# Fitting a nanobody to a Caulobacter response regulator receiver protein

A helical tyrosine, with a broad ring for packing and a hydroxyl for hydrogen bonding, was the landmark of the site studied here on a response regulator receiver protein from Caulobacter. The binder was a nanobody (VHH). All structures and effects on binding were computed rather than measured, with each verdict resting on a structure prediction model's assessment of the interface.

Target sequence: MSQAPPVRAPRVLVLDQDAAVRQALCFSLGLEGYGVEPFGDAESFVNRLQAGGVDAVIIGHAPPAIAGPPMAKAARYAGDDIAILMTATHPAADLRRAARRDGVSLIEKPLMGDALPQALEAALRGVVDAQRPGLDR

Starting nanobody: EVQLLESGGGLVQPGGSLRLSCAASGRTSSILFMAWFRQAPGKERELVSEILGVNLTYYADSVKGRFTISRDNSKNTLYLQMNSLKPEDTAVYYCNAYASIGGRQEDYWGQGTLVTVSS

Structure prediction before any mutation:
């Protein structure tokens, strides 16, 4: 196995109204080496985004308490280099289409197997590749 | 609930400046985004500028470099400094707040303030 250079732990914000989901993601993603910060409400999540230093967000779409698309917009305003993932239960076709259009990785709940960790790693890898000028094109 | 009241509109010559204000009252600590929209006669309302918190901003391409959005949380007031005004900036300008109140995310709108740019 080739040795990868050391990198800083990516900072991942988790916004989900369900405390059990927040606790599970903090635990599982923490084991993967991520720095995870959980949020149960839109206000605390938006306040945290303003402080910067965020590499990815995972937004649990559950209107009316948490409307995913406005929270994804908040993350985009906070930085073009932030990977945006959204989870949803039985997402409608309109939400899937909007996610594809807006560069948001959509993962269907319930969160099974490695789907979310794999999507997170892929989304973060995609951001890094886009930020390397001249090397990808 | 959140109430929004715009002021500062008026008649100005092309190349002139205006500063719009929007006073917010009610549950202002629950506001996530504030924005300025505008609607010219016969046109759809369009987003002009939006601010997340106090420092993360968005500007429509048509106003970039000429307009500056800012927010003073201590006064619960949103501002739009409009410089180098053009006739195409003529519109009713609306203040908007997107807030999370009682576990619900909702939009709130002001009554609007008219800006006329004409020689």
């Amino acid at each position: 196995m080739s040795q990868a250079p050391p990198v800083r732990a990516p900072r991942v914000l988790v916004l989900d109204q369900d405390a059990a989901v927040r606790q599970a993601l903090c635990f599982s993603l923490g084991l993967e080496g991520y720095g995870v910060e959980p949020f149960g409400d839109a206000e605390s999540f938006v306040n945290r985004l303003q402080a910067g230093g965020v590499d990815a967000v995972i937004i649990g779409h559950a209107p009316p308490a948490i409307a995913g698309p406005p929270m994804a917009k908040a993350a985009r305003y906070a930085g073009d280099d932030i990977a945006i993932l959204m989870t949803a239960t039985h997402p409608a076709a309109d939400l899937r289409r909007a996610a594809r259009r807006d560069g948001v990785s959509l993962i269907e709940k319930p969160l099974m197997g490695d789907a979310l960790p794999q999507a997170l790693e892929a989304a973060l890898r995609g951001v890094v590749d886009a930020q390397r000028p001249g090397l990808d094109r | 609930e959140v109430q929004l009241l715009e002021s500062g509109g008026g008649l100005v010559q092309p190349g002139g400046s205006l500063r719009l204000s929007c006073a917010a009252s009610g549950r202002t600590s629950s506001i996530l985004f504030m924005a300025w929209f505008r609607q010219a006669p016969g046109k759809e309302r369009e987003l002009v500028s939006e601010i997340l918190g106090v420092n993360l901003t968005y500007y429509a391409d048509s106003v970039k470099g000429r307009f500056t959005i800012s927010r003073d949380n201590s006064k619960n007031t949103l501002y739009l400094q409009m410089n180098s005004l053009k006739p195409e900036d003529t519109a009713v300008y609306y203040c908007n707040a997107y807030a999370s109140i009682g576990g619900r995310q909702e939009d709130y709108w002001g009554q609007g303030t008219l800006v006329t740019v004409s020689s």

Numbering ran sequentially along each chain, without an antibody scheme. The tyrosine, target Y77, was surrounded by binder F33 from CDR1 and by binder E50, L56 and Y58 from CDR2. Binder E50 also formed a salt bridge with target K73. Nearby, binder L32 and L52 met target V46, while Y98 and R104 in CDR3 rested on target P70 and P64, respectively. Each mutant was built from and compared with the working design, the best sequence up to that point.

## Mutant 1: S29T/L56Y/Y98W

The S29T/L56Y/Y98W mutant scored below the starting design. Binder Y56 kept the leucine's contacts with target Q50, Y77 and A78, and binder W98 reached target M71 as well as P70. Binder position 29 still only grazed target E43. Larger aromatics may have fitted less comfortably, but the contacts revealed no clear cause.

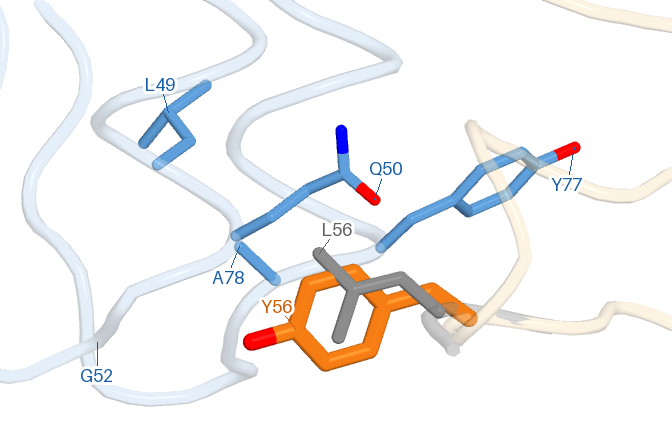
L56Y beside target Q50, Y77 and A78, with the old side chain in gray, the new one in orange and target residues in blue. These views use one predicted model apiece and draw its polar contacts as dashes; the text counts only contacts that most of the models share.

## Mutant 2: S29I/L56F/Y98D

With S29I/L56F/Y98D, predicted binding was much weaker. The model could not place the nanobody reliably, so no new contacts could be read. Trading the ring that lay on target P70 for a small charged group was a plausible cost, though it could not be separated from the other mutations.

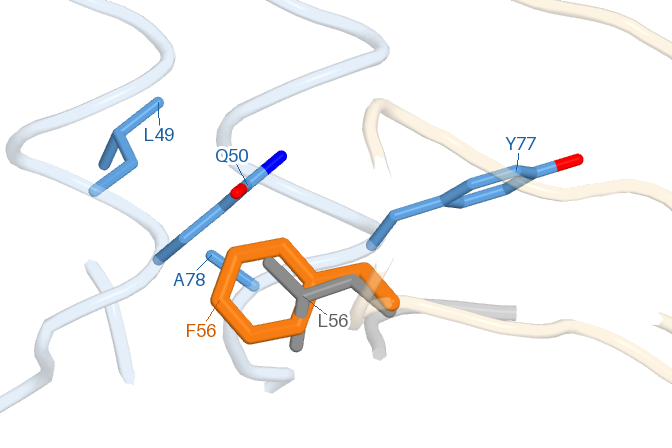
L56F with target L49, Q50, Y77 and A78.

## Mutant 3: Y98F/G102N

Y98F/G102N improved the modelled interface and became the working design. Binder F98 lay against target P70 as the tyrosine had, and binder position 102 had no stable contact before or after. Elsewhere in CDR3, Q105 gained packing against target A65 and I66. A ring without a hydroxyl may have suited the nonpolar proline, or replacing glycine may have settled the loop. Neither mutation was tested alone.

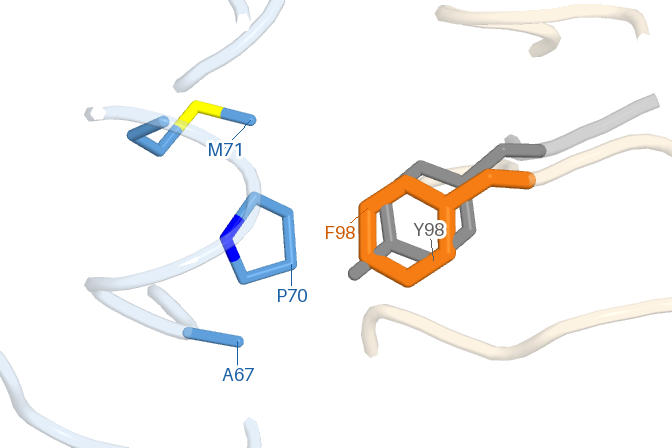
Y98F near target A67, P70 and M71.

## Mutant 4: L56P

The single mutation L56P was inferior by the score. The leucine had packed against target Q50, Y77 and A78, whereas proline made no lasting contact. Although binder T57 now touched target Y77, binder E50 lost its hydrogen bond to that residue, and binder L32 left target A42 and E43. Proline's short, rigid ring probably both removed useful packing and reshaped CDR2.

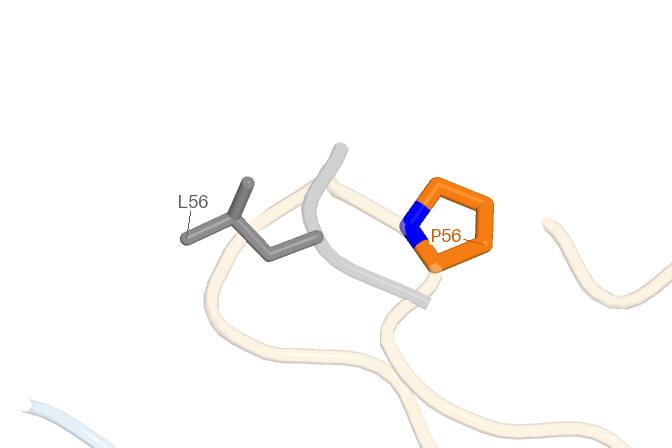
L56P, with the old binder laid onto the new pose and no target residue close enough to draw.

## Mutant 5: F33I

F33I made the nanobody far less likely to bind, by the model. Binder F33 had spanned target P70, K73, A74 and Y77 along one helix, and with isoleucine no dependable pose emerged. Since both side chains are hydrophobic, the ring's reach and flat shape appeared to be what mattered.

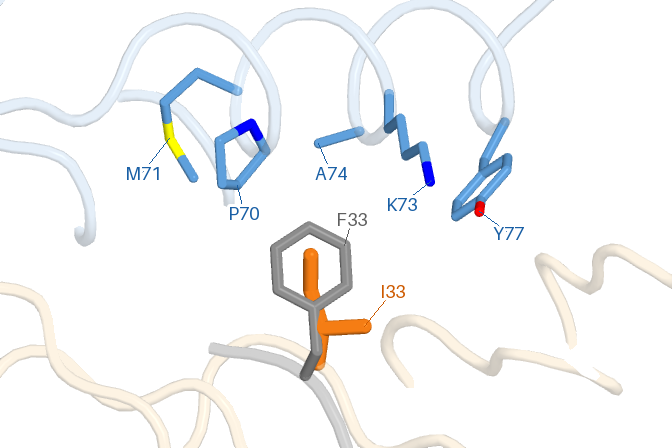
F33I facing target P70, K73, A74 and Y77.

## Mutant 6: S30G

The S30G mutant scored above the working design and replaced it. Neither serine nor glycine at this CDR1 position touched the target consistently, so contacts did not explain the gain. Glycine's backbone freedom may have eased the loop carrying binder L32 and F33.

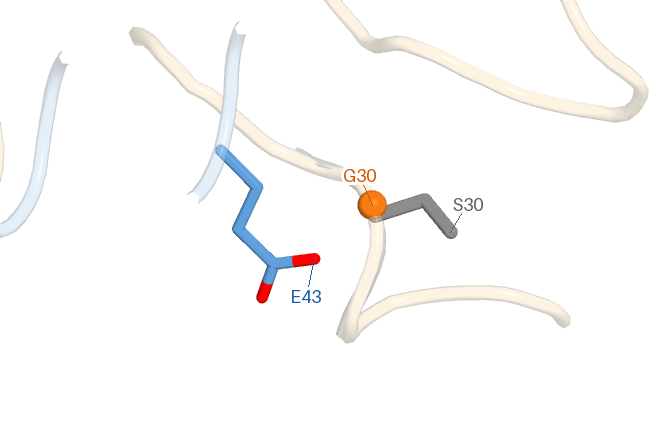
S30G with target E43.

## Mutant 7: S29A/R104H/Q105D

Under S29A/R104H/Q105D, the modelled interface deteriorated sharply. No trustworthy pose remained. Previously, binder R104 had rested on target P64, while binder Q105 had packed against target A65 and I66 and hydrogen-bonded to the backbone of P64 and A67. Aspartate is shorter than glutamine and lacks its side-chain hydrogen-bond donor, which may have contributed.

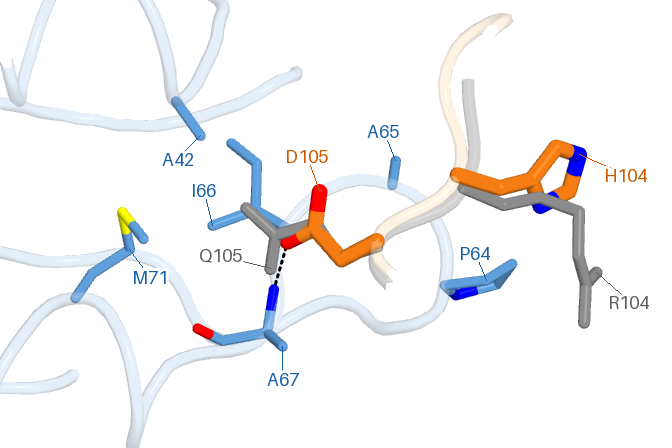
Q105D and R104H along target P64, A65, I66 and A67.

## Mutant 8: Q105L

Q105L alone scored far below the working design. Leucine kept the main-chain hydrogen bond with target P64 and packed against target A42, I66 and A67, but it lost the contact with A65 and the bond to the A67 backbone. Binder L32 also left target A42, and binder F33 left target P70. Nonpolar packing apparently could not replace an amide that satisfied the backbone of the target loop.

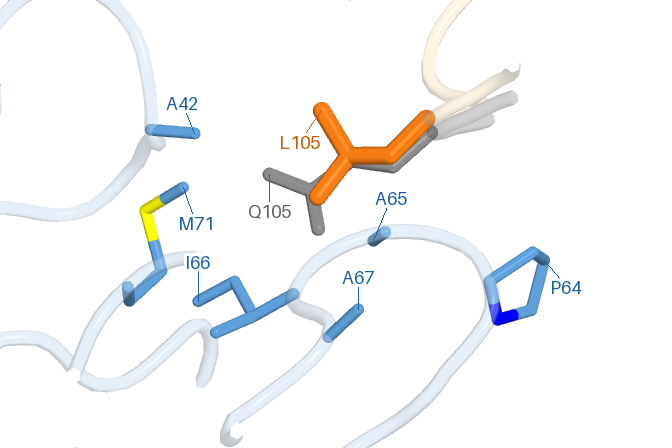
Q105L among target A42, P64, A65, I66 and A67.

## Mutant 9: L32N/Q105L

The pair L32N/Q105L was greatly inferior by the score. Its placement on the target was too uncertain to interpret. Binder L32 had covered target A42 and E43, a task for which polar asparagine seemed less suited. However, Q105L had been very costly by itself, so the share due to L32N was unknown.

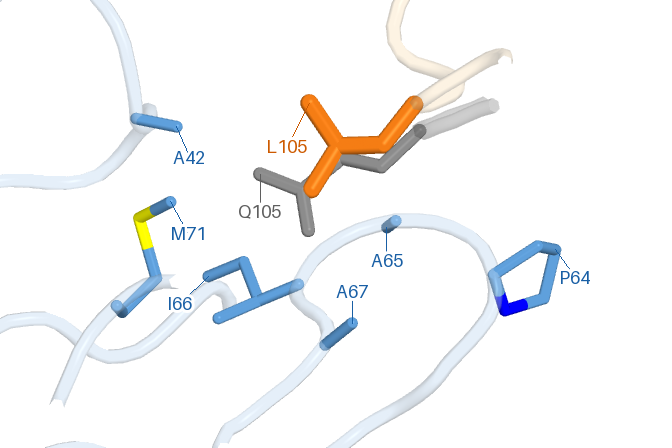
Q105L, with the mutant laid onto the earlier design's pose, near target P64, A65, I66 and A67.

## Mutant 10: S29N/G53W/R104S

For S29N/G53W/R104S, predicted binding was far weaker. Binder G53 had only brushed target Q50, whereas tryptophan packed against target V46, N47 and Q50. Meanwhile binder L56 lost target Y77, and binder positions 29 and 104 kept their partners. The bulky indole may have gained its contacts by displacing CDR2, although its effect was not isolated.

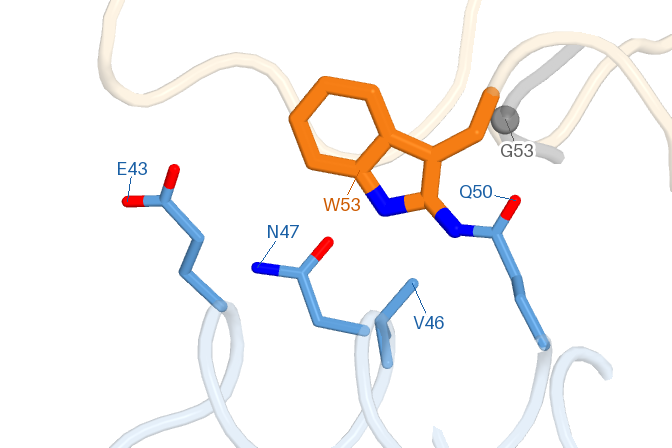
G53W beside target V46, N47 and Q50.

## Mutant 11: V54S/N55S/I101V

With V54S/N55S/I101V, predicted binding was stronger, and all three mutations entered the working design. Binder V54 had scarcely reached target Q50, and binder N55 had no regular partner. Both positions now hydrogen-bonded to Q50, S54 through its backbone and S55 through its side chain. Binder position 101 remained without stable contact. Small polar residues pairing with the glutamine's amide offered the likeliest explanation, but no single mutation could be credited.

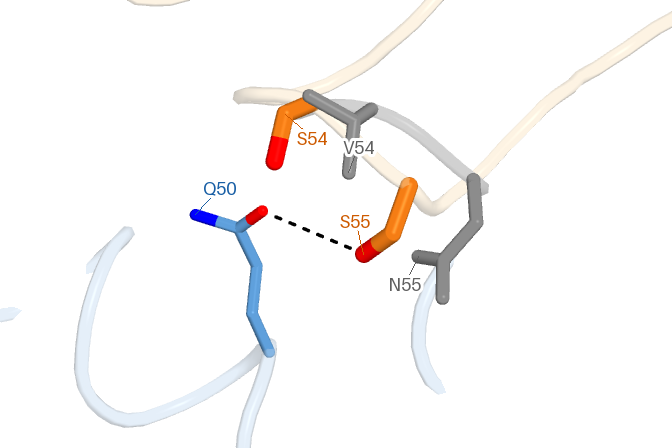
V54S and N55S next to target Q50.

## Mutant 12: G53H/L56Q

G53H/L56Q scored well below the working design. Binder Q56 packed against target Y77 and bonded to its backbone but gave up the leucine's contacts with target Q50 and A78. Binder H53 merely skimmed target N47. Binder L32 also lost target V46, binder F33 lost target Y77, and binder S54 lost its bond to target Q50. The new hydrogen bond seemed poor compensation for such widespread loosening.

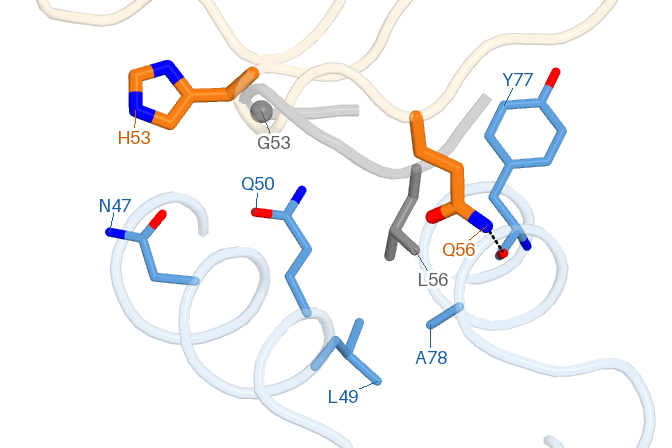
L56Q and G53H with target N47, Q50, Y77 and A78.

## Mutant 13: G103D

G103D scored about level with the working design and was not kept. Like glycine, aspartate lay at the fringe of target P64 and A65. Its charge was presumably tolerated because it could stay in solvent.

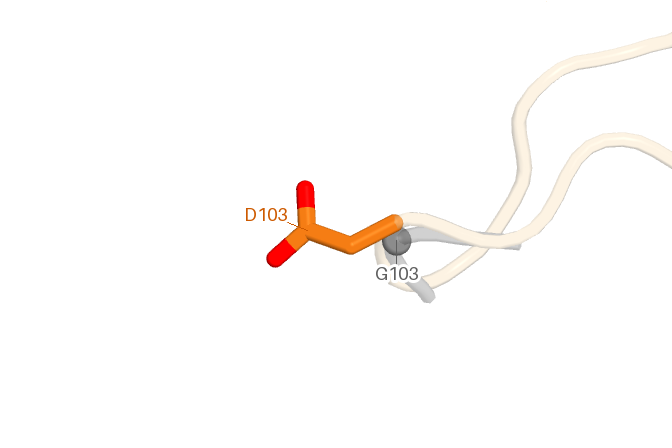
G103D, with no target residue near enough to draw.

## Mutant 14: S100T/R104G

By the model, S100T/R104G was much less likely to bind. Binder position 100 stayed in marginal contact with target A42, while binder G104 retained little of the arginine's packing against target P64. Glycine may have uncovered the proline and slackened CDR3, though a cost from threonine could not be excluded.

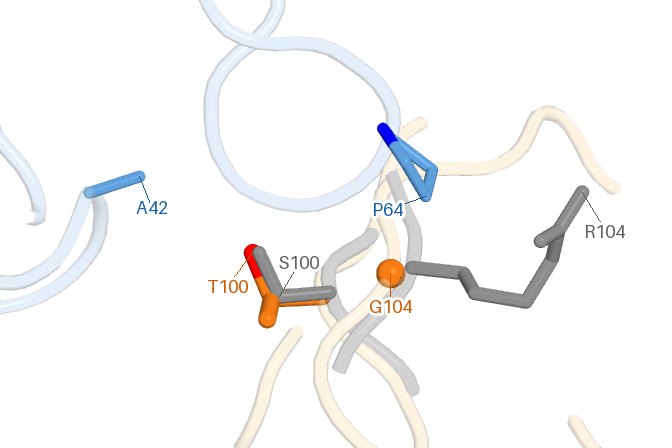
S100T and R104G with target A42 and P64.

## Mutant 15: L52I/N102S/R104V

The modelled interface deteriorated with L52I/N102S/R104V. Binder I52 added target K73 and Y77 to the leucine's partners, V46 and A74. Binder V104 still met target P64, and binder position 102 stayed unengaged. Despite other gains at target M71 and Q50, binder F33 and L56 both lost target Y77, and binder L32 lost target V46. The β-branched isoleucine may have disturbed its neighbors' packing.

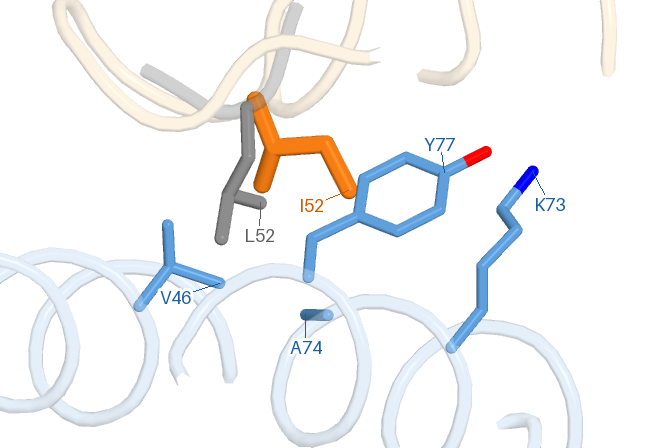
L52I among target V46, K73, A74 and Y77.

## Mutant 16: L56M/Q105N

L56M/Q105N proved far inferior by the score. Binder M56 held target Q50 and A78 but not Y77. Binder N105 kept the main-chain bond with target P64, yet bonded to the backbone of target A65 instead of A67 and no longer packed against A65 or I66. Binder S54 and S55 also lost their bonds to target Q50. Although both mutations were conservative, the losses suggested that side-chain length and shape mattered.

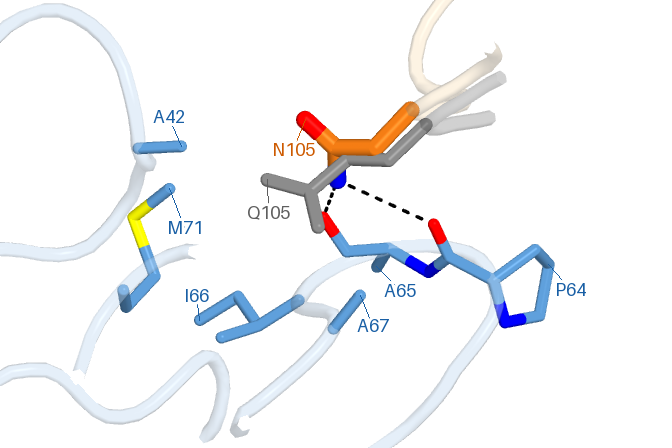
Q105N beside target P64, A65, I66 and A67.

## Mutant 17: L32F/F98D

L32F/F98D gave much weaker predicted binding. Binder F32 kept target V46 but exchanged A42 and E43 for M71. Binder D98 hardly reached target P70, and binder Q105 lost target A65. As in mutant 2, aspartate looked a poor partner for the nonpolar proline, but again it was not the only change.

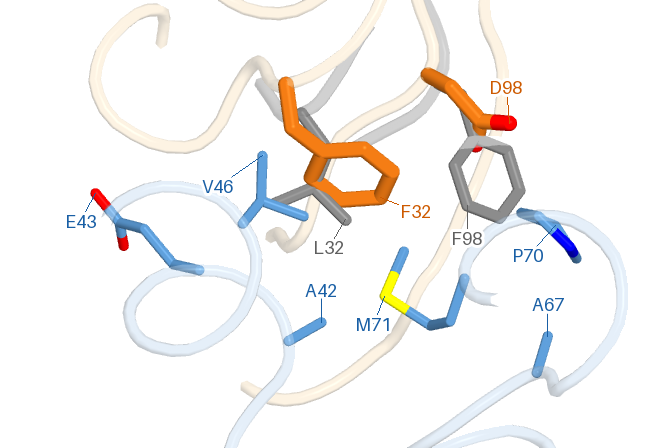
L32F and F98D with target A42, E43, V46, P70 and M71.

## Mutant 18: S29T/L32I/F33L

The S29T/L32I/F33L mutant scored below the working design. Of the phenylalanine's partners, binder L33 retained only target Y77. Binder I32 kept target A42 but traded E43 and V46 for M71, and binder position 29 stayed peripheral. Binder L52 and F98 gained target Q50 and A67, respectively, while binder S54 and S55 lost their bonds to Q50. The reduced coverage was consistent with the need for a ring suggested by F33I.

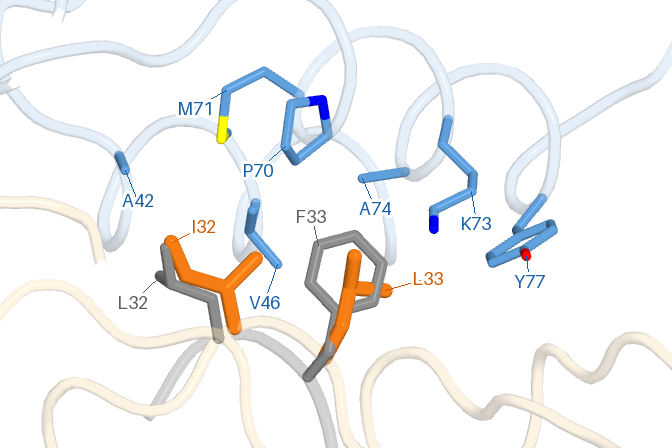
F33L and L32I facing target A42, V46, P70, M71 and Y77.

## The resulting design and what the target favored

The best design was mutant 11, which carried S30G/V54S/N55S/Y98F/I101V/G102N. It scored far above the starting nanobody, and its interface was predicted with confidence.

Final sequence: EVQLLESGGGLVQPGGSLRLSCAASGRTSGILFMAWFRQAPGKERELVSEILGSSLTYYADSVKGRFTISRDNSKNTLYLQMNSLKPEDTAVYYCNAFASVNGRQEDYWGQGTLVTVSS

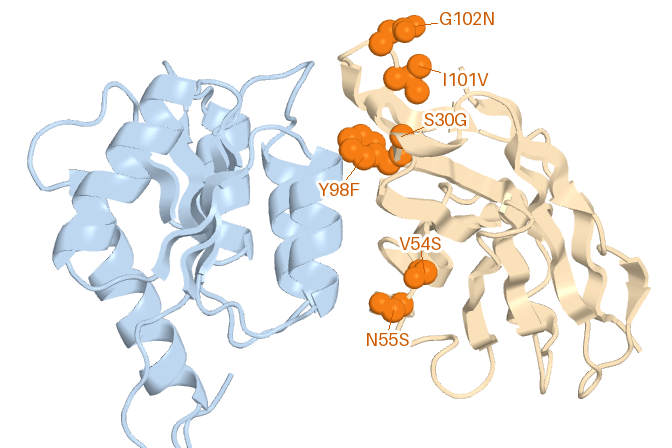
The whole final complex, with the target in pale blue, the binder in pale orange and side chains that differ from the start as orange spheres.

The predictions favored close packing around target Y77, supplied by an aromatic ring at binder 33, leucine at 56 and tyrosine at 58. Binder E50 added polar links to target K73 and Y77, although neither it nor Y58 was varied. Leucines at binder 32 and 52 covered the patch around target V46, and phenylalanine at binder 98 covered target P70.

Around this core, the model preferred serines at binder 54 and 55 for target Q50, arginine at binder 104 against target P64, and glutamine at binder 105 to reach the backbone of the target loop. Glycine at binder 30 helped without a stable contact.

The clearest changes to avoid, each tested alone, were isoleucine at binder 33, proline at 56 and leucine at 105. Combined mutants also argued, less directly, against bulk at binder 53, aspartate at 98 and other replacements for L56. In these predictions, new contacts did not pay when they came at the expense of packing on target Y77 or hydrogen bonds to target Q50 and A67.